Student: The target is a DUF523 domain-containing protein from Bacillota: MRKPKILISSCLLGLPARYNGAQEVHPFVEALEEKYELIAVCPEMLGGLAVPRPPAEIVGKRVIDKEGRDVTYEYEEGAQRVLDIAKGLSIKLAVFQERSPSCGHGWIHDGTFTDGMVEGDGICAKLLLENGIRIVGDSRIEELL

The starting design is an 88-residue minibinder: SPEIERKLEAQTERIRKAFRRFGISSRSLGYVLRTIEGFADHYGLFLLVLDMFVRSFASQVKDPERKERAEEEIYELLFGKGLIAAQR

Predicted complex (target, then binder):
Amino acid sequence: MRKPKILISSCLLGLPARYNGAQEVHPFVEALEEKYELIAVCPEMLGGLAVPRPPAEIVGKRVIDKEGRDVTYEYEEGAQRVLDIAKGLSIKLAVFQERSPSCGHGWIHDGTFTDGMVEGDGICAKLLLENGIRIVGDSRIEELL
Amino acid sequence: SPEIERKLEAQTERIRKAFRRFGISSRSLGYVLRTIEGFADHYGLFLLVLDMFVRSFASQVKDPERKERAEEEIYELLFGKGLIAAQR
Repeated sequence: MRKPKILISSCLLGLPARYNGAQEVHPFVEALEEKYELIAVCPEMLGGLAVPRPPAEIVGKRVIDKEGRDVTYEYEEGAQRVLDIAKGLSIKLAVFQERSPSCGHGWIHDGTFTDGMVEGDGICAKLLLENGIRIVGDSRIEELL
Repeated sequence: SPEIERKLEAQTERIRKAFRRFGISSRSLGYVLRTIEGFADHYGLFLLVLDMFVRSFASQVKDPERKERAEEEIYELLFGKGLIAAQR
């Protein structure tokens, strides 16, 4: 039987997808790839956002970047495109970058642009959870091995 | 079918050549190719994800004019005229 497909944040694979373009490969990615077929996604880029881009945080019901621009639409479009991918490929699990305003699950930045954190889910993470897709943060990848 | 297999190999090789123009590492290229292969029967989703990768690696080109040309060259190299229409 073929390995099940899972989503993974592109930045965890060392692809230039983060707001600052940083490229680091997560140490457990090779072990993960032995068990799963990895489908790389970046919700923020799929929503039309560039690399580099100003960092953004969730502020109430909106997503605001550090320059004050409202990027909620791009985050929501990217989240929907990730959901369409998950549905199209029958994916039930995503390994996401933690603390991200799009991919974060459990803890996200609190909208003060001060490195403060609050319990919650990023825009994409929340949409996937609402659609029955499990999310594992990058600090918990070992749970899948 | 051998003909279908040859077409898939040729497309994969075109993608490999295109992304190497950005100086992408063999490891990163592997992740790109394996992701793209996951969309073999999903052309619209394939184009979304491929566009994401092109923009991601084009972002590493520091000159804005070269960045735009690199994106155009990559799409032409990868798809020719017929495959780009649904995305653009």

Where do they meet?

Tutor: Every structure and binding outcome here comes from computational prediction rather than measurement. The binder lays its second and third helices across a largely hydrophobic surface. On the second, Y31 touches target L13, V29 and E33, T35 hydrogen-bonds to the strand backbone at target L38 and A40, and F39 meets target I39, I85 and L89. The third runs from L45, against target D84 and I85, to S56 and F57, beside the target loop carrying L15 and P16.

Student: Does S56A increase binding, decrease it or leave it unchanged?

Tutor: Predicted binding is essentially unchanged. Alanine gives up serine's hydrogen bond to the backbone of target P16 but still rests against P16 and M45, so that bond seems dispensable. The starting design remains the baseline, our best so far.

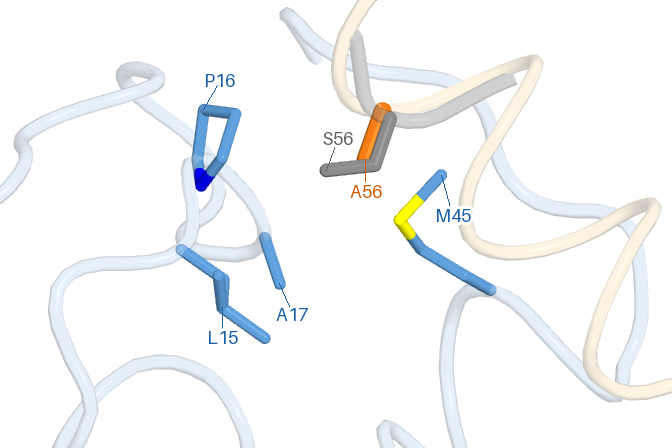
S56A near target L15, P16, A17 and M45, with the old side chain gray, the new one orange and target residues blue. Only one of the repeated predictions is pictured each time, with dashes for its possible hydrogen bonds; the description keeps to bonds found in a majority of the models.

Student: Is F53W affinity-enhancing, affinity-reducing or neutral?

Tutor: Affinity-enhancing, in the predictions. On the third helix, tryptophan keeps phenylalanine's contacts with target L15 and A40 and also reaches S10, perhaps because the larger ring fills spare room. Elsewhere, binder S28 gains a hydrogen bond to the target L13 backbone and binder V32 meets target L15, though H42 and S56 lose some packing. This mutant becomes the baseline.

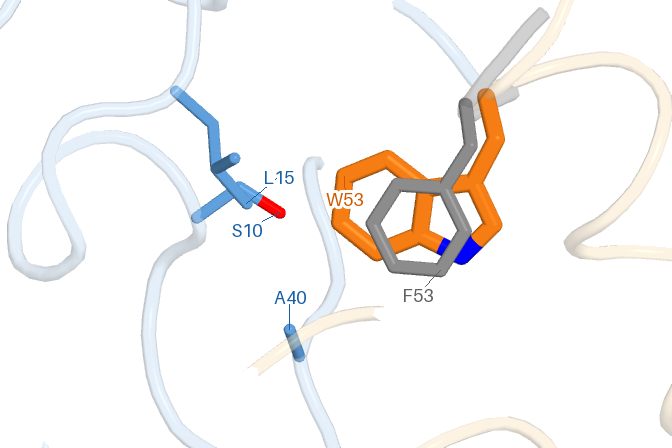
F53W with target S10, L15 and A40.

Student: Is the mutant with Y31E and G38Y a stronger or weaker binder than the baseline?

Tutor: Much weaker, by prediction. Glutamate loses tyrosine's packing on target V29 and L38 and puts a negative charge beside target E33, which probably repels it. The new Y38, also on the second helix, touches target K5 and hydrogen-bonds to E37, but binder residue 35 loses its bond to the target A40 backbone. Either substitution could be responsible, and neither is kept.

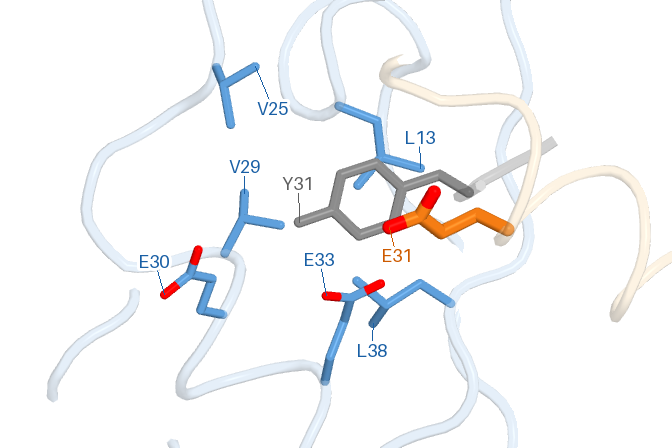
Y31E among target L13, V25, V29, E30, E33 and L38.

Student: L48A with F57W would impair recognition of the target. True?

Tutor: True, modelled recognition is badly impaired. On the third helix, L48 only grazes target L46 and R81, and alanine still touches R81. The clearer change is at 57, where phenylalanine lies against target L15 and P16 but tryptophan merely brushes L15. The bigger ring may fit that loop poorly, although the pair doesn't isolate it. The baseline stays.

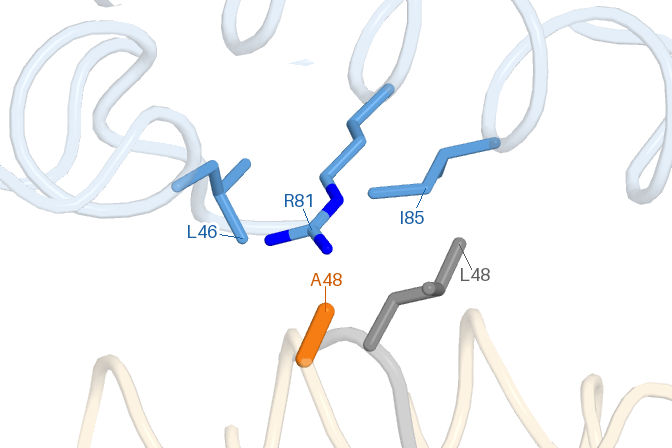
L48A beside target L46, R81 and I85.

Student: Tell me whether L45T with S56G affects binding.

Tutor: It seems to: computed binding weakens sharply. Leucine spans target D84, I85 and G88, whereas the shorter, more polar threonine reaches only I85. Glycine loses the hydrogen bond to the target P16 backbone and most contact with M45, and it tends to destabilize helices. Both losses could matter, and the pair is dropped.

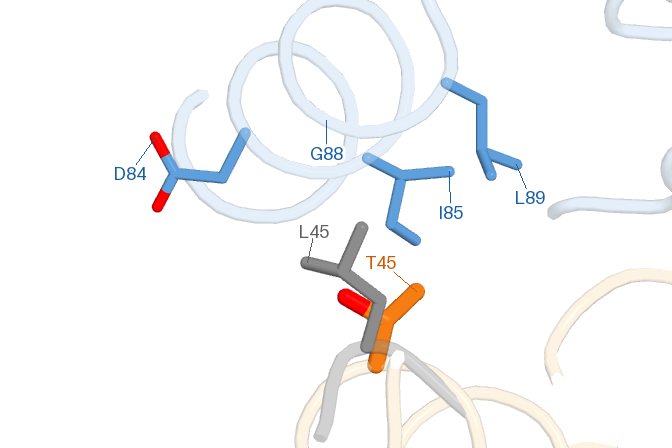
L45T facing target D84, I85, G88 and L89.

Student: Is binding impaired by R27K?

Tutor: No, it's predicted to be preserved. Arginine, in the loop before the second helix, touches target V25 and forms a salt bridge with E30. Lysine keeps the charge but hardly reaches either, which suggests those contacts contribute little. With no gain, the baseline keeps arginine.

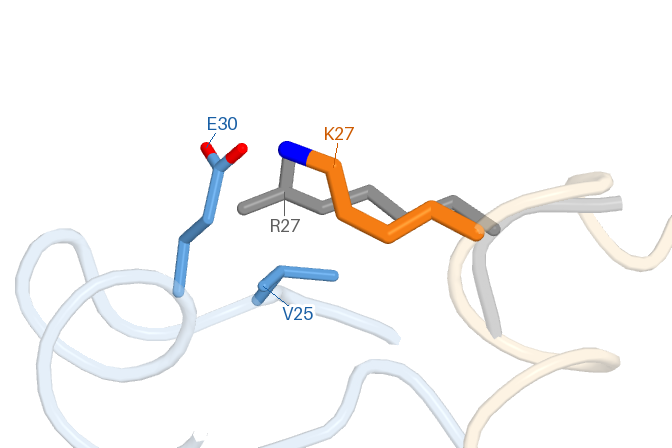
R27K near target V25 and E30.

Student: How would you classify the effect of T35I with L45I on binding?

Tutor: As a large predicted decrease. Isoleucine at 35 has no hydroxyl to bond with the backbone of target L38 and A40, and it makes no lasting contact. At 45, isoleucine retains only target I85, just as threonine does, so branching near the backbone may suit this spot less than leucine's reach. Binder S28, V32 and R34 lose contacts too. The blame can't be divided, and neither substitution stays.

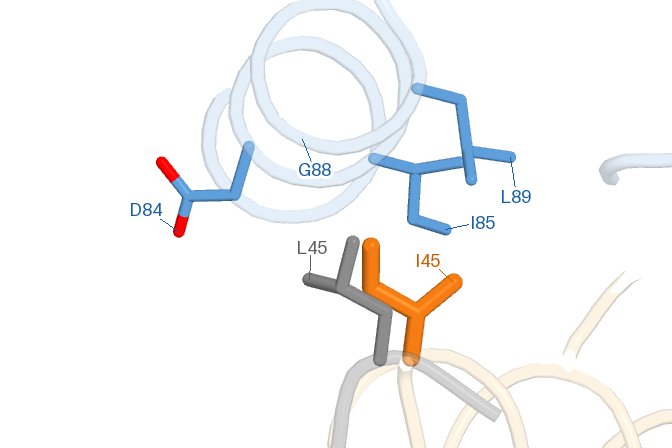
L45I against target D84, I85, G88 and L89.

Student: Do H42M and S56V together enhance affinity, reduce it or leave it alone?

Tutor: They greatly reduce predicted affinity. In the baseline, H42, in the loop between the contacting helices, hydrogen-bonds to the target G88 backbone and touches L89, while S56 bonds to the target P16 backbone. The mutant can't be placed reliably on the target, so its contacts offer no explanation. Methionine lacks histidine's polar ring and valine might crowd position 56, but those are guesses. The baseline holds.

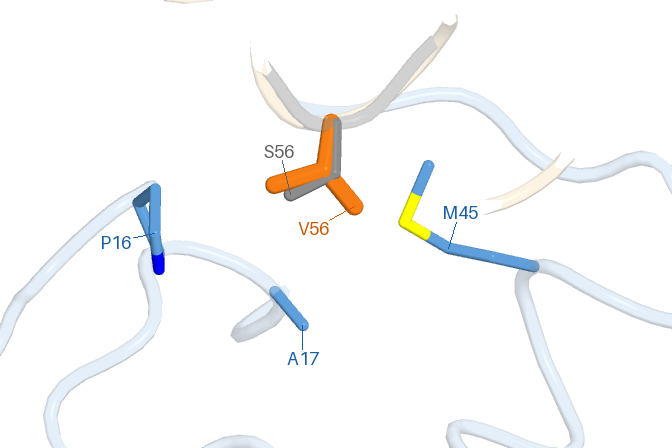
S56V with target P16, A17 and M45.

Student: Now that the baseline carries W53, does S56A make a stronger or weaker binder?

Tutor: Neither, it's modelled about on par. Alanine again trades the hydrogen bond for packing against target P16 and keeps M45. The salt bridge from binder R27 to target E30 also disappears, at no evident cost. Serine stays.

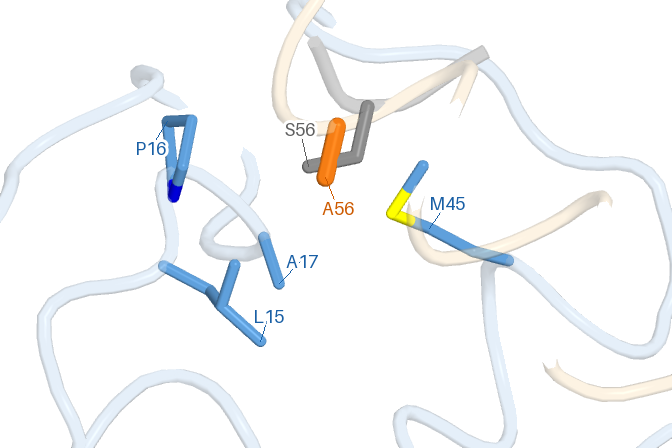
S56A beside target L15, P16, A17 and M45.

Student: F57I would impair recognition. True?

Tutor: True, recognition is expected to suffer. Isoleucine is hydrophobic, yet it fails to hold phenylalanine's contacts with target L15 and P16. This substitution comes alone, so the cost traces to position 57. Since tryptophan also loses most of that packing, I infer that the loop suits a flat ring of phenylalanine's size. F57 is retained.

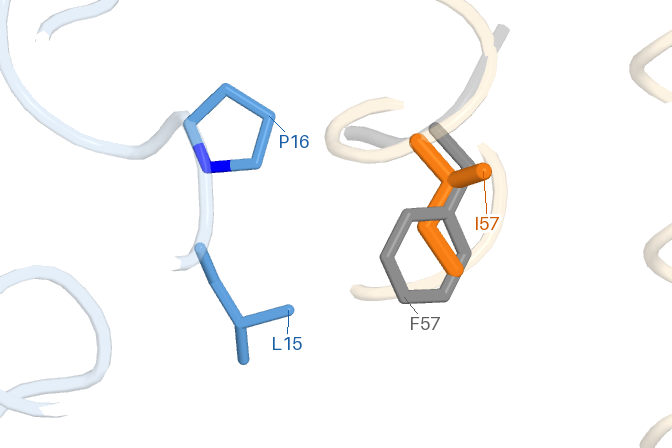
F57I near target L15 and P16.

Student: Tell me whether Y31W with D41K changes how the binder binds.

Tutor: It appears to: predicted binding falls a long way. Tryptophan still touches target L13, V29 and E33, and even hydrogen-bonds to E33, but loses L38. Binder V32 also leaves target L15, and T35 loses its bond to the target L38 backbone, so the bulkier ring may displace the helix. Loop position 41 has no stable target contact with either residue, though reversing its charge could matter indirectly. Neither is carried forward.

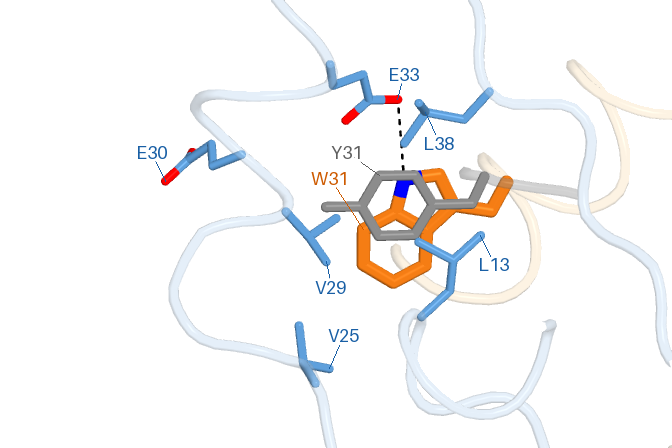
Y31W among target L13, V25, V29, E30, E33 and L38.

Student: Does G23Q impair binding?

Tutor: No, computed binding holds steady. This binder loop position happens to face the target's own Q23. Glycine scarcely touches it, while the glutamine mutant hydrogen-bonds to it through backbone. Meanwhile binder Q60 leaves target P16, and R27 loses its salt bridge. There is no net benefit, so glycine stays.

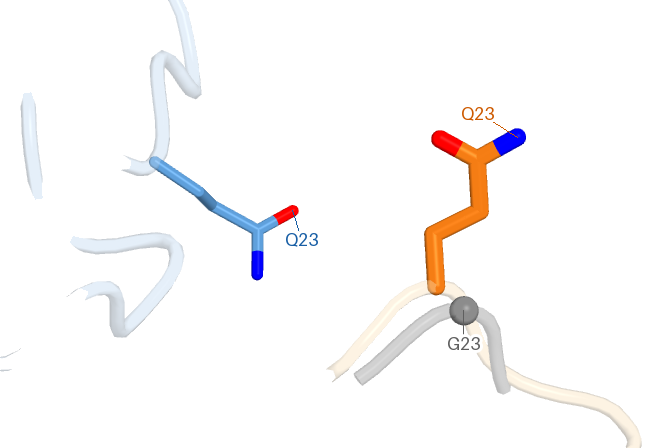
Binder G23Q next to target Q23.

Student: With S25N and T35S, is binding increased, decreased or unchanged?

Tutor: Increased, according to the predictions. Serine keeps threonine's hydrogen bonds to the backbone of target L38 and A40, while giving up the packing on I39. In the binder loop, N25 just brushes target Q23, where S25 has no regular contact. Binder S28 gains a bond to the target G14 backbone and packs against L15. Removing a methyl at 35 may let the helix settle more snugly, but neither substitution can take the credit alone. Both enter the baseline.

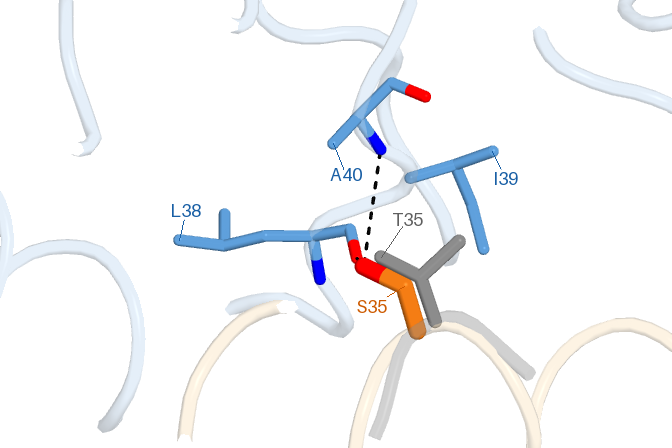
T35S along target L38, I39 and A40.

Student: On this baseline, is S56A affinity-enhancing, affinity-reducing or neutral?

Tutor: Neutral, as modelled. Alanine loses the hydrogen bond but touches target L15, P16 and M45, while binder S28 loses its bonds to the backbone of target L13 and G14. Position 56 seems content with either small side chain, and serine remains.

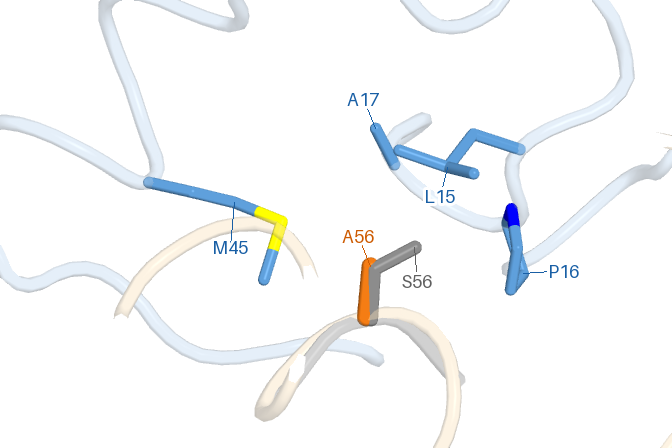
S56A with target L15, P16, A17 and M45.

Student: Is the mutant carrying Y31F and W53F stronger or weaker?

Tutor: Neither, its predicted binding is about level. F31 keeps target L13, V29 and E33 and adds V25, suggesting that the ring matters more than tyrosine's hydroxyl. In this baseline W53 hydrogen-bonds to the target A40 backbone, whereas phenylalanine packs against L15 and A40. Given the earlier benefit of F53W, the substitutions may offset each other, or tryptophan may matter less here. The contacts don't settle it, and the baseline is unchanged.

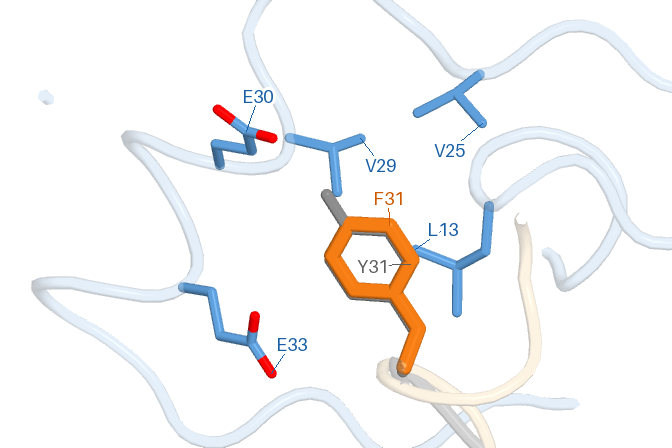
Y31F among target L13, V25, V29, E30 and E33.

Student: R27K would impair recognition by the current baseline. True?

Tutor: Not true, predicted recognition stays steady. Arginine already lacks its salt bridge to target E30 here, and both residues simply rest on target V25. Arginine is kept.

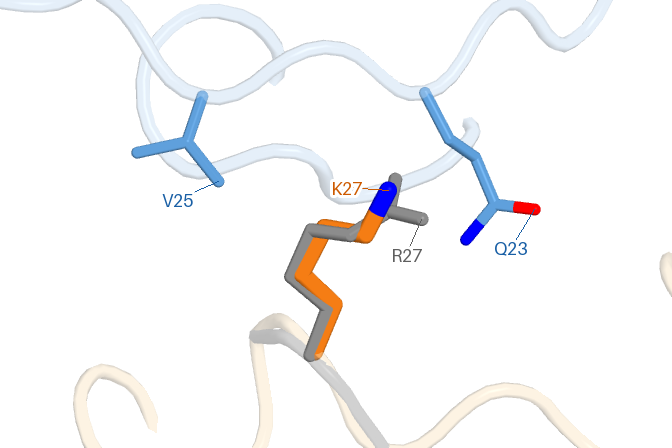
R27K near target Q23 and V25.

Student: Tell me whether E13R affects binding.

Tutor: It doesn't appear to in the predictions. Position 13 lies on the binder's first helix, and neither side chain keeps contact with the target, which probably explains why reversing the charge is tolerated. It isn't adopted.

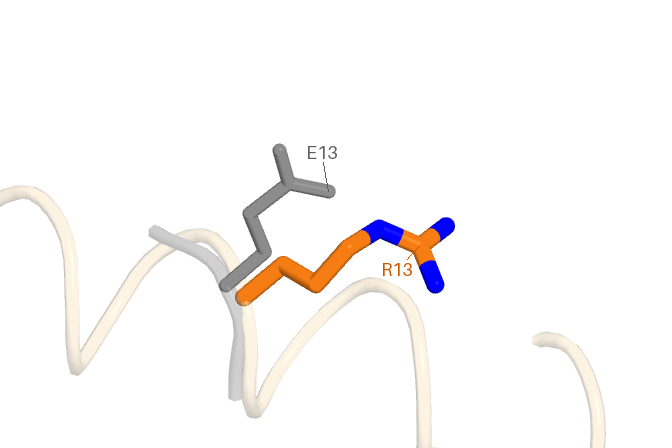
E13R, with no target residue close enough to be drawn.

Student: Which design is best overall?

Tutor: The one carrying S25N, T35S and F53W, which is predicted to bind far better than the start, with a confidently modelled interface: SPEIERKLEAQTERIRKAFRRFGINSRSLGYVLRSIEGFADHYGLFLLVLDMWVRSFASQVKDPERKERAEEEIYELLFGKGLIAAQR

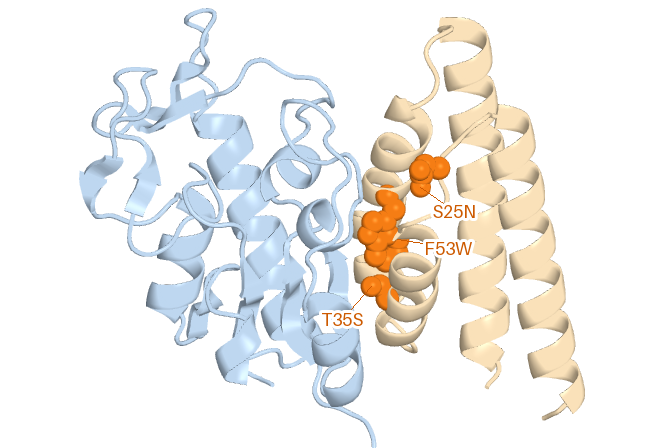
The final complex, with the target pale blue, the binder pale orange and side chains that differ from the start as orange spheres.

Student: So what does this target want from a binder?

Tutor: The predictions favor closely fitted hydrophobic side chains alongside hydrogen bonds to the target's backbone. They favor tyrosine or phenylalanine at binder position 31, against target L13 and V29, and tryptophan at 53, beside target A40. Phenylalanine suits 57, near the target's L15 loop, although that contact isn't prominent in the final model. Position 35 appears to want a small hydroxyl for target L38 and A40, with serine, accompanied by N25, faring best. Leucine suits 45, against target I85 and G88, and serine or alanine suits 56. Binder S28, F39, M52 and R55 also carry the interface, but no mutant tests them.

The clearest thing to avoid is isoleucine at 57. With less certainty, since they come in pairs, the predictions disfavor glutamate or tryptophan at 31, isoleucine at 35, methionine at 42, threonine or isoleucine at 45, glycine or valine at 56, and tryptophan at 57. The substitutions at peripheral positions 13, 23 and 27 make little predicted difference.